Side-chain recognition between a minibinder and an ankyrin repeat protein

The target was an ankyrin repeat domain-containing protein from Enterobacterales.

Target sequence: MNKYPPEKFFHGTQLMLAQAIASENLPEVEKLAPTTTLNKPGEQDMTLLFFALQQAKGRRSQQLAIIRQLVKDGADPLQDVPDMGSVAEVLATSPYPVYMQALLDGGMSANAKIMGRPVFYRAASDNTLPTLKLMVERGGDINQGDSLGRPVLMYALDGMQLDTVEWLLNHGSNPNTVETNTGWSFMRQLDDVITRNNGDTGATHKKLMDIFQLAKQKGGHPYH

Starting minibinder sequence: MKIEDSKALKRLVRLVEEVDPDGAKKIVKEFAEEYGYKLDDEVDDEEALELVHFVLAKMLEYA

Here is the predicted structure of the unmutated complex.
């Protein structure tokens, strides 16, 4: 697979830094980044940090260190690249927490939000649970709500990410928080999911019933 | 809209074509199916972008 050429996206001092990124030259990145306008989009609205993400193939320690250094020097992991999103959103969907670790070690807040939603919500799936665990361990507020007051616990159930729901309940998620628009709680949402799965006697139904009992054990009020 | 017609997926395919011109559409289709989408599924803009994030993250592990 070919690499993205830095000349396609950047000119001037940004090009010199992009070339250092592409060649995995951490000392040169450390030299150039403090005097480069890191967040000015290049051609096709490409940012230096998003370009560095594209170079990070294979979890190579040198590219992870470059990402960390760029964030440390002020590259914004929340900056939108049109039609592709932000570096933070992409890396939240990785099952390998070393990518998100690079952003956090560079100084990104574990409580960072995009459009009113915490970034760690993107990691709230069974496949990405290791990345979610890292973000919570680094200070992510497990009970933080989005703009409608929805906590990550409701998002995980909405996606039927049942191992993630179980982990969240065991790590401080409040099953009684309600969203401000509808007044639904996680317990109401869970009752609805169980009702829609009553004809299923398999592993999913059993897992949902186990989650219901766990939520009650964690203080969840049964819905009426 | 069909997910294959979204601006986000079209940009993703063009990006992957720059590094794998002959295989880009196949790769994107295979990763989309792994995430749970067929390319003719109806989605909104947020759903299309979420798929793009998954595929970009998968490309980090693609040989």
């Amino acid at each position: 697979m070919n690499k993205y050429p830095p000349e396609k996206f950047f000119h001037g001092t940004q090009l010199m830094l992009a070339q250092a990124i592409a060649s995995e030259n951490l000392p040169e990145v450390e030299k150039l980044a403090p005097t480069t306008t890191l967040n000015k989009p290049g051609e096709q609205d490409m940012t230096l940090l998003f370009f560095a993400l594209q170079q990070a193939k294979g979890r190579r320690s040198q590219q992870l260190a470059i990402i960390r250094q760029l964030v440390k020097d002020g590259a914004d992991p929340l900056q939108d690249v049109p039609d592709m999103g932000s570096v933070a959103e992409v890396l939240a969907t990785s099952p390998y927490p070393v990518y998100m670790q690079a952003l956090l070690d560079g100084g990104m807040s574990a409580n960072a939000k995009i459009m009113g939603r915490p970034v760690f919500y993107r990691a709230a799936s069974d496949n990405t649970l290791p990345t979610l665990k890292l973000m919570v361990e680094r200070g992510g507020d497990i009970n933080q709500g989005d703009s409608l007051g929805r906590p990550v616990l409701m998002y995980a159930l909405d996606g039927m990410q049942l191992d993630t729901v179980e982990w969240l309940l065991n790590h401080g998620s409040n099953p009684n928080t309600v969203e401000t628009n509808t007044g639904w709680s996680f317990m109401r949402q869970l009752d609805d999911v169980i009702t829609r799965n009553n004809g299923d006697t398999g592993a999913t139904h059993k897992k949902l019933m186990d989650i219901f009992q766990l939520a009650k054990q964690k203080g969840g009020h049964p819905y009426h | 809209m069909k997910i294959e017609d979204s601006k986000a997926l079209k940009r993703l395919v063009r990006l992957v074509e720059e590094v794998d011109p002959d295989g880009a559409k196949k790769i994107v289709k295979e990763f989309a199916e792994e995430y749970g989408y067929k390319l003719d599924d109806e989605v909104d803009d947020e759903e299309a972008l979420e798929l793009v994030h998954f595929v970009l993250a998968k490309m980090l592990e693609y040989a």

All structures and effects on binding described here were predicted by computation, and none was measured.

1. L15M/E61W/Y62E ranked far worse than the starting binder, which served as the template, the best design so far. The binder's Glu61, on helix 3, had formed a salt bridge with target Arg59 and a hydrogen bond with target Tyr99. Tryptophan exchanged these for packing against target Ser94 and Pro95. Glu62 lost the tyrosine's contacts with target Met1 and Lys57, while Met15 kept those of leucine. The lost polar interactions were a plausible cause.

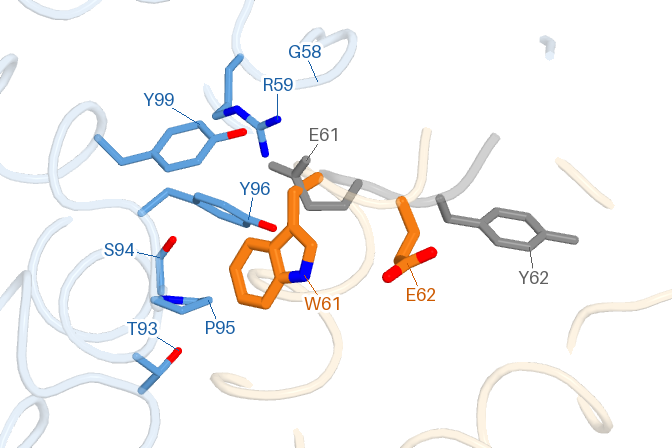
E61W and Y62E near target Arg59, Pro95, Tyr96 and Tyr99, with old side chains gray, new ones orange and target residues blue. Throughout, dashed lines are the polar contacts of just the one model drawn; some don't hold up in repeat predictions, and the text doesn't count them.

2. A8Y/F54T/E61Q was strongly disfavored by the calculation. Tyr8 lay against target Asp83 as alanine had, and binder position 54 remained peripheral. Gln61 still touched target Tyr96 but no longer bonded to Arg59 or Tyr99. Since glutamine has nearly the shape of glutamate, the result suggested that the charge mattered, although helix 1 also lost backbone hydrogen bonds to the target.

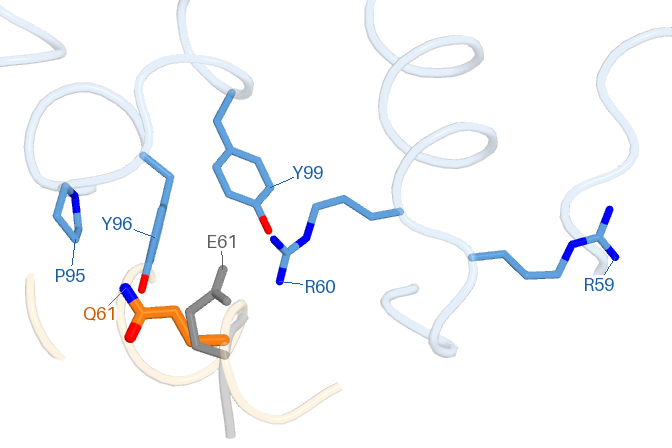
E61Q beside target Arg59, Tyr96 and Tyr99.

3. V16S/E18A, both on helix 1, was predicted to diminish binding greatly. Glu18 had rested on target Tyr4 and Lys8 and paired with the lysine's charge, whereas alanine scarcely reached Lys8. Ser16, like valine, only grazed target Tyr4, and binder Val19 lost its backbone hydrogen bond to target Asn2. The smaller side chains may have loosened this end of the helix.

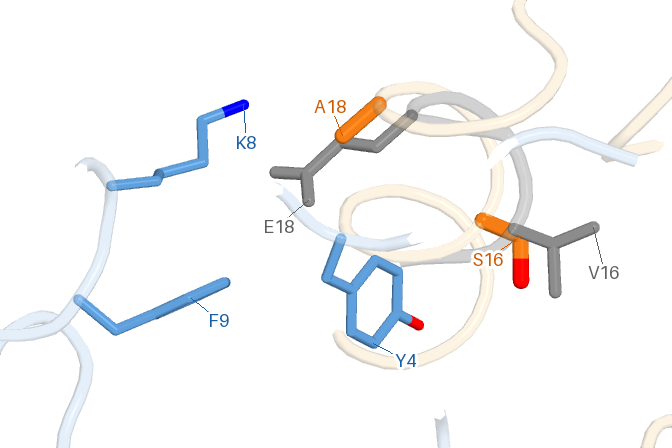
E18A and V16S with target Tyr4, Lys8 and Phe9.

4. Y35F/H53Q left the ranking essentially unchanged and was not adopted. Binder position 35, on helix 2, made no lasting target contact in either form. On helix 3, Gln53 reproduced the histidine's hydrogen bonds to target Arg122, Thr93 and the Met84 backbone, giving up only the packing against Glu89. An amide could apparently stand in for the imidazole ring.

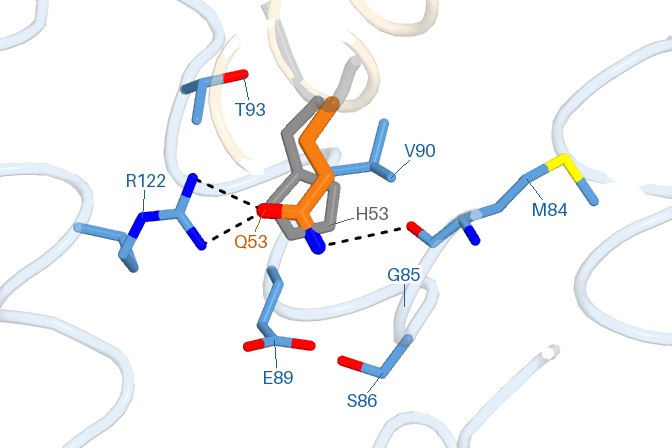
H53Q among target Met84, Glu89, Val90, Thr93 and Arg122.

5. E18K/E46A/Y62M ranked far below the template. No reliable pose emerged, so only the former contacts could be interpreted. Lys18 put a positive charge where glutamate had paired with target Lys8, and Ala46 on helix 3 removed the partner of target Arg117. Met62 replaced the loop tyrosine that had touched target Met1. Poorer charge complementarity may have contributed.

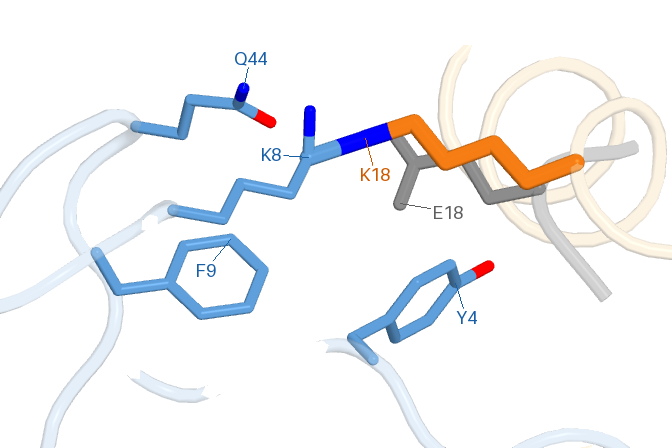
E18K near target Tyr4, Lys8 and Phe9.

6. H53Q/M59L was favored by the calculation and became the template. Gln53 again preserved the histidine's hydrogen bonds, while Leu59 left target Met1 and only brushed Lys57. Elsewhere on helix 3, Leu49, Glu50 and Val52 gained packing against target Asp83, Arg122 and Met84, respectively. Comparison with design 4 pointed toward M59L, but its own contacts did not explain the gain; the helix may have settled differently.

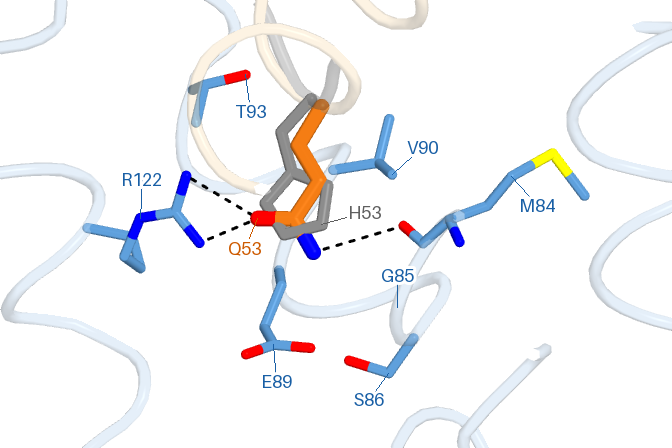
H53Q with target Met84, Val90, Thr93 and Arg122.

7. V52Y/L56V/L60F ranked far worse than the new template. The binder could not be placed with confidence. Its Val52 had touched target Met84, Leu56 had lain against target Phe50, Met84 and Val90, and Leu60 against target Leu53 and Tyr99. The replacements kept this face of helix 3 largely hydrophobic, so the likely difficulty was shape, with two bulky rings flanking a shortened side chain.

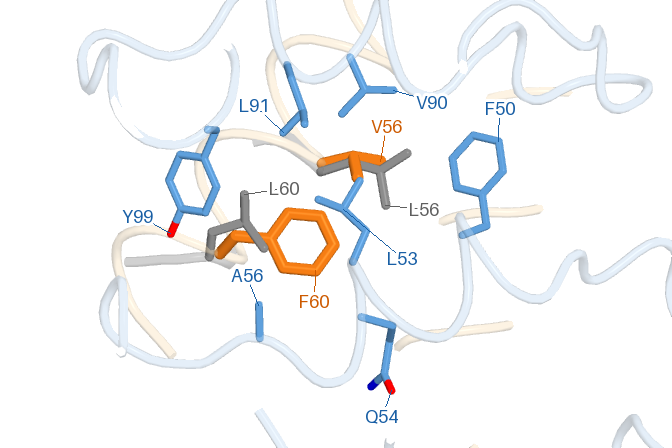
L60F and L56V near target Phe50, Leu53, Val90 and Tyr99.

8. For E46Q/Q53G/E61I, the calculation predicted much diminished binding and gave no dependable pose. The substitutions removed the acids that had paired with target Arg117 and Arg59, along with the side chain that had reached target Arg122. Glycine also tends to destabilize helices. Any of these changes to helix 3 could have been responsible.

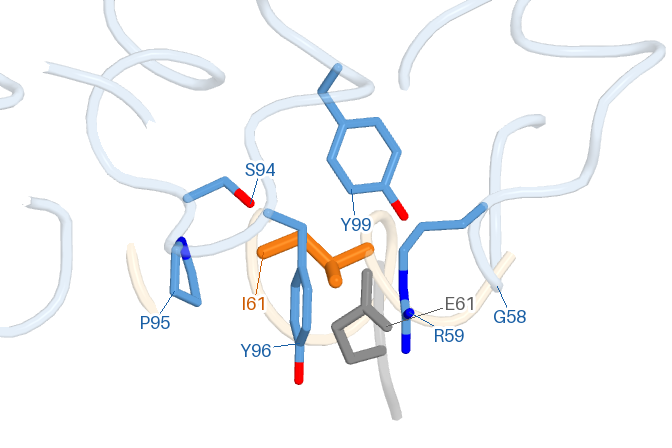
E61I laid onto the template's pose, near target Arg59, Tyr96 and Tyr99.

9. R11V/Q53R/L56D was heavily disfavored, and its pose was uncertain. Valine on helix 1 could not supply the hydrogen bonds that Arg11 had made to the backbone of target Gln44 and Pro82. In the template's arrangement, Arg53 would have approached the like charge of target Arg122, and Asp56 would have lain among target Phe50, Met84 and Val90. Burying a carboxylate there was probably costly.

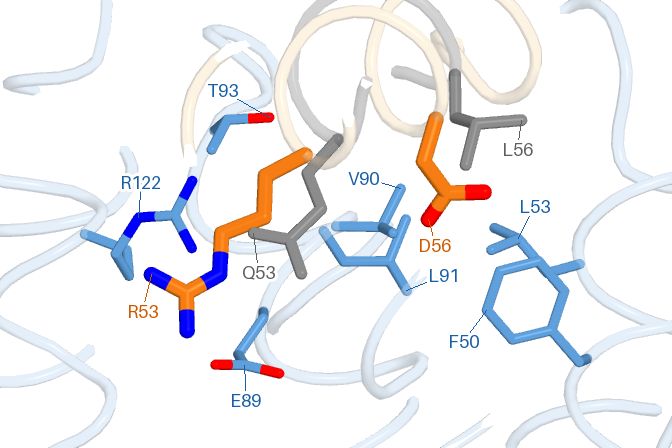
Q53R and L56D laid onto the template's pose, near target Phe50, Val90 and Arg122.

10. R11K/E18I/A63N was predicted to boost binding, and all three substitutions were carried forward. Lys11 kept the hydrogen bond to target Pro82 and traded the one to Gln44 for a salt bridge with Asp45. Ile18 gave up the ion pair with target Lys8 but packed against Phe9 as well as Tyr4 and Lys8. The terminal Asn63 made a backbone hydrogen bond with target Met1. Binder Leu15 also shifted from target Tyr4 to Phe9, so nonpolar contact there may have compensated for the lost ion pair.

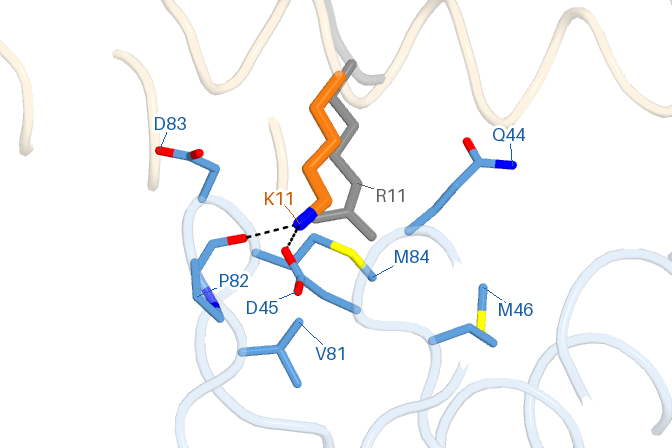
R11K beside target Gln44, Asp45, Pro82 and Met84.

11. I18E/E50R/E61D ranked worse than this template. Glu18 recovered its salt bridge with target Lys8 at the expense of packing against Tyr4 and Phe9. Arg50, on helix 3, brought a positive charge close to target Arg117 and Arg122. Because the shorter Asp61 retained the bonds to target Arg59 and Tyr99, repulsion and lost packing seemed the likelier causes.

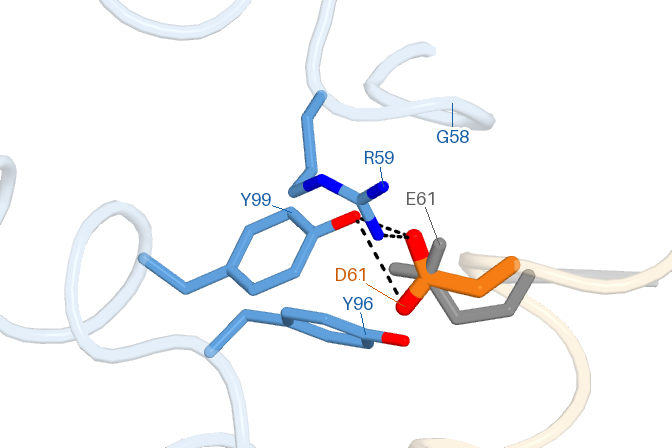
E61D with target Arg59, Tyr96 and Tyr99.

12. K11R/I18E/Q53H, which restored three starting residues, was disfavored by the calculation. Arg11 lacked the salt bridge to target Asp45, and binder positions 15 and 18 both lost target Phe9. His53 touched more of the target than glutamine had, yet the design as a whole fell behind. This supported the reading of design 10 without separating the substitutions.

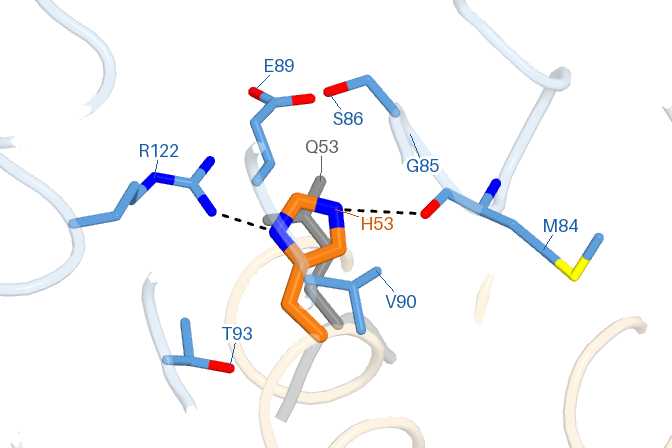
Q53H among target Met84, Glu89, Val90 and Arg122.

13. K7R/I27V/N63W was predicted to diminish binding sharply. Arg7 on helix 1 gained a salt bridge with target Asp83, but Trp63 lost the backbone hydrogen bond to target Met1 and found no stable partner. Val27 on helix 2 lost a marginal contact with the same methionine, and binder Val19, Leu59 and Tyr62 also ceased to pack against it. These changes may have reflected a wider disturbance, but the contacts did not clearly account for so large a drop.

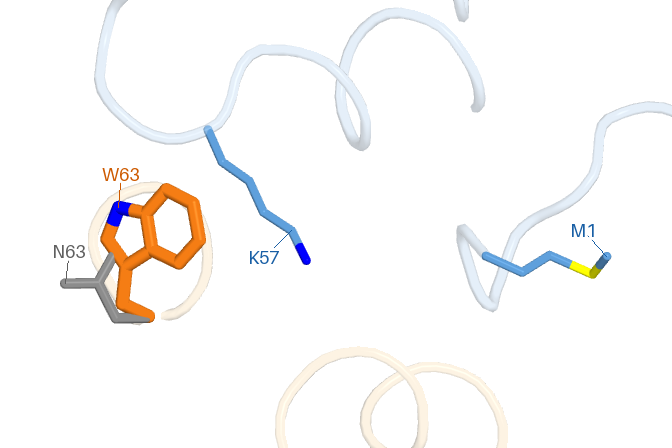
N63W near target Met1 and Lys57.

14. K7L/L60E/E61D ranked much worse and yielded no trustworthy pose. Binder Lys7 had hardly touched the target, and Asp61 had been able to keep its polar partners in design 11. Suspicion therefore fell mainly on Glu60, which introduced a charge where leucine had nestled against target Leu53 and Tyr99.

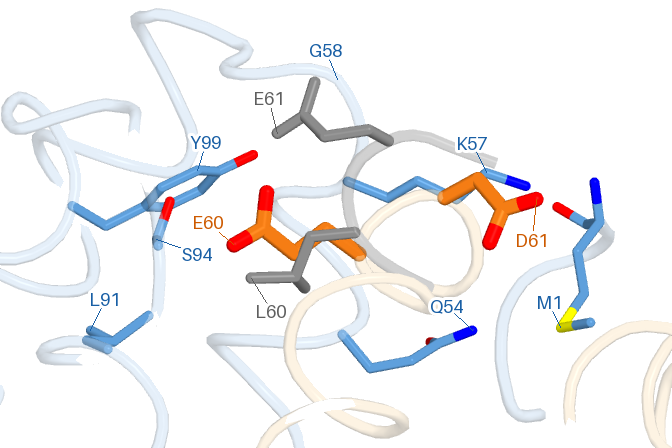
L60E and E61D laid onto the template's pose, near target Lys57, Gly58 and Tyr99.

15. D20Y/F54N/L56M ranked better and became the template. In the loop after helix 1, Tyr20 formed a hydrogen bond with target Lys57, where aspartate had made no lasting contact. Met56 packed against target Met84 and Val90 as leucine had, and Asn54 stayed at the rim. Binder Lys11 added contacts with target Gln44 and Asp83, and Leu15 with target Met46. These gains may together explain the result, which came despite lost packing against target Met1.

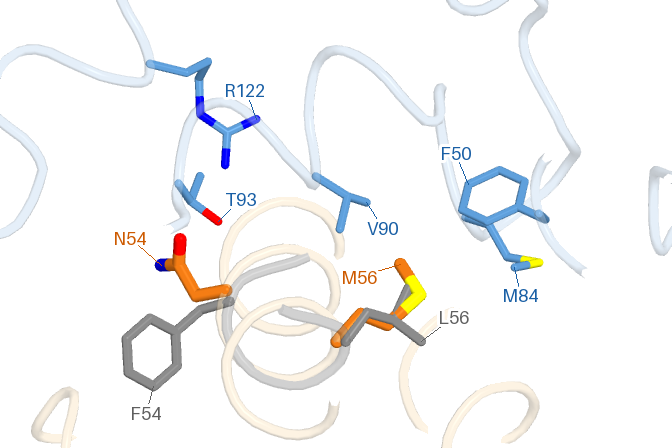
L56M and F54N near target Met84, Val90, Thr93 and Arg122.

16. K11T/Q53S/E61L was strongly disfavored, with no reliable placement of the binder. Thr11 lacked the charge and length with which lysine had engaged target Asp45 and the nearby backbone. Ser53 was probably too short to link target Met84 and Arg122, and Leu61 could not pair with target Arg59. The design thus appeared to weaken three polar sites at once.

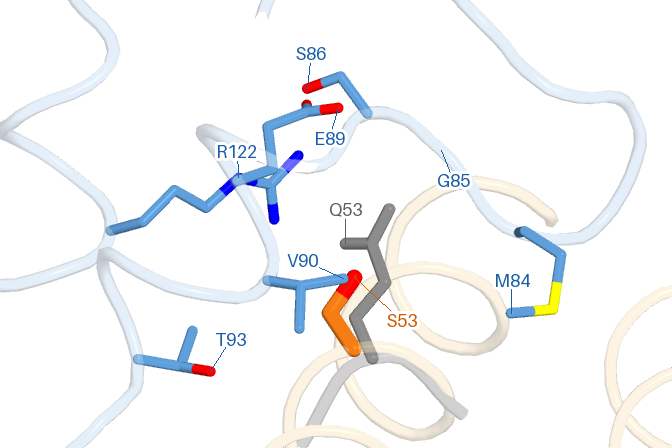
Q53S with target Met84, Val90 and Arg122.

Design 15 was the best overall and ranked far better than the starting binder. It combined H53Q/M59L, R11K/E18I/A63N and D20Y/F54N/L56M, and its interface was predicted with confidence.

Final sequence: MKIEDSKALKKLVRLVEIVYPDGAKKIVKEFAEEYGYKLDDEVDDEEALELVQNVMAKLLEYN

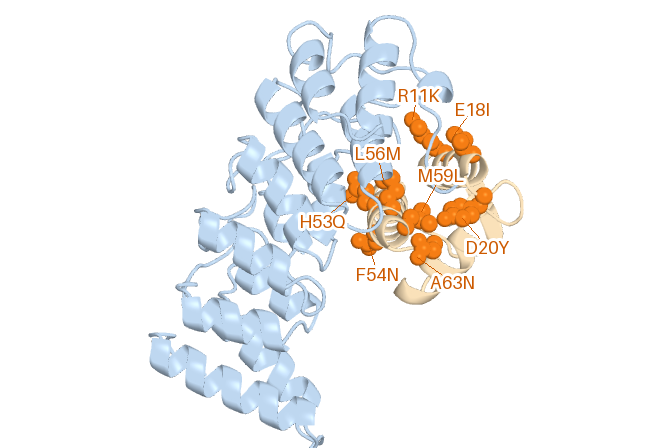
The final complex, with the target pale blue, the binder pale orange and the side chains that differ from the start shown as orange spheres.

The predictions favored a binder in which helices 1 and 3 presented nonpolar side chains bordered by well-matched polar ones. Because substitutions always came in groups, each positional preference remained an inference. On helix 1, the favored pattern was a long cation at position 11, preferably lysine, beside target Asp45, with Leu15, Ile18 and Val19 covering the target surface around Tyr4 and Phe9. Tyr20 in the following loop supplied a hydrogen bond to target Lys57. On helix 3, the calculations favored glutamine or histidine at 53 to link the target's Met84 backbone and Arg122, leucine or methionine at 56 against target Met84 and Val90, leucine at 60 against target Leu53, and glutamate at 61 for target Arg59 and Tyr99.

The features to avoid, judging from the disfavored designs, were acids at binder positions 56 or 60, bulky rings at 52 and 60, short side chains at 11, 18 or 53, an uncharged residue at 61, and positive charges facing target Lys8, Arg117 or Arg122.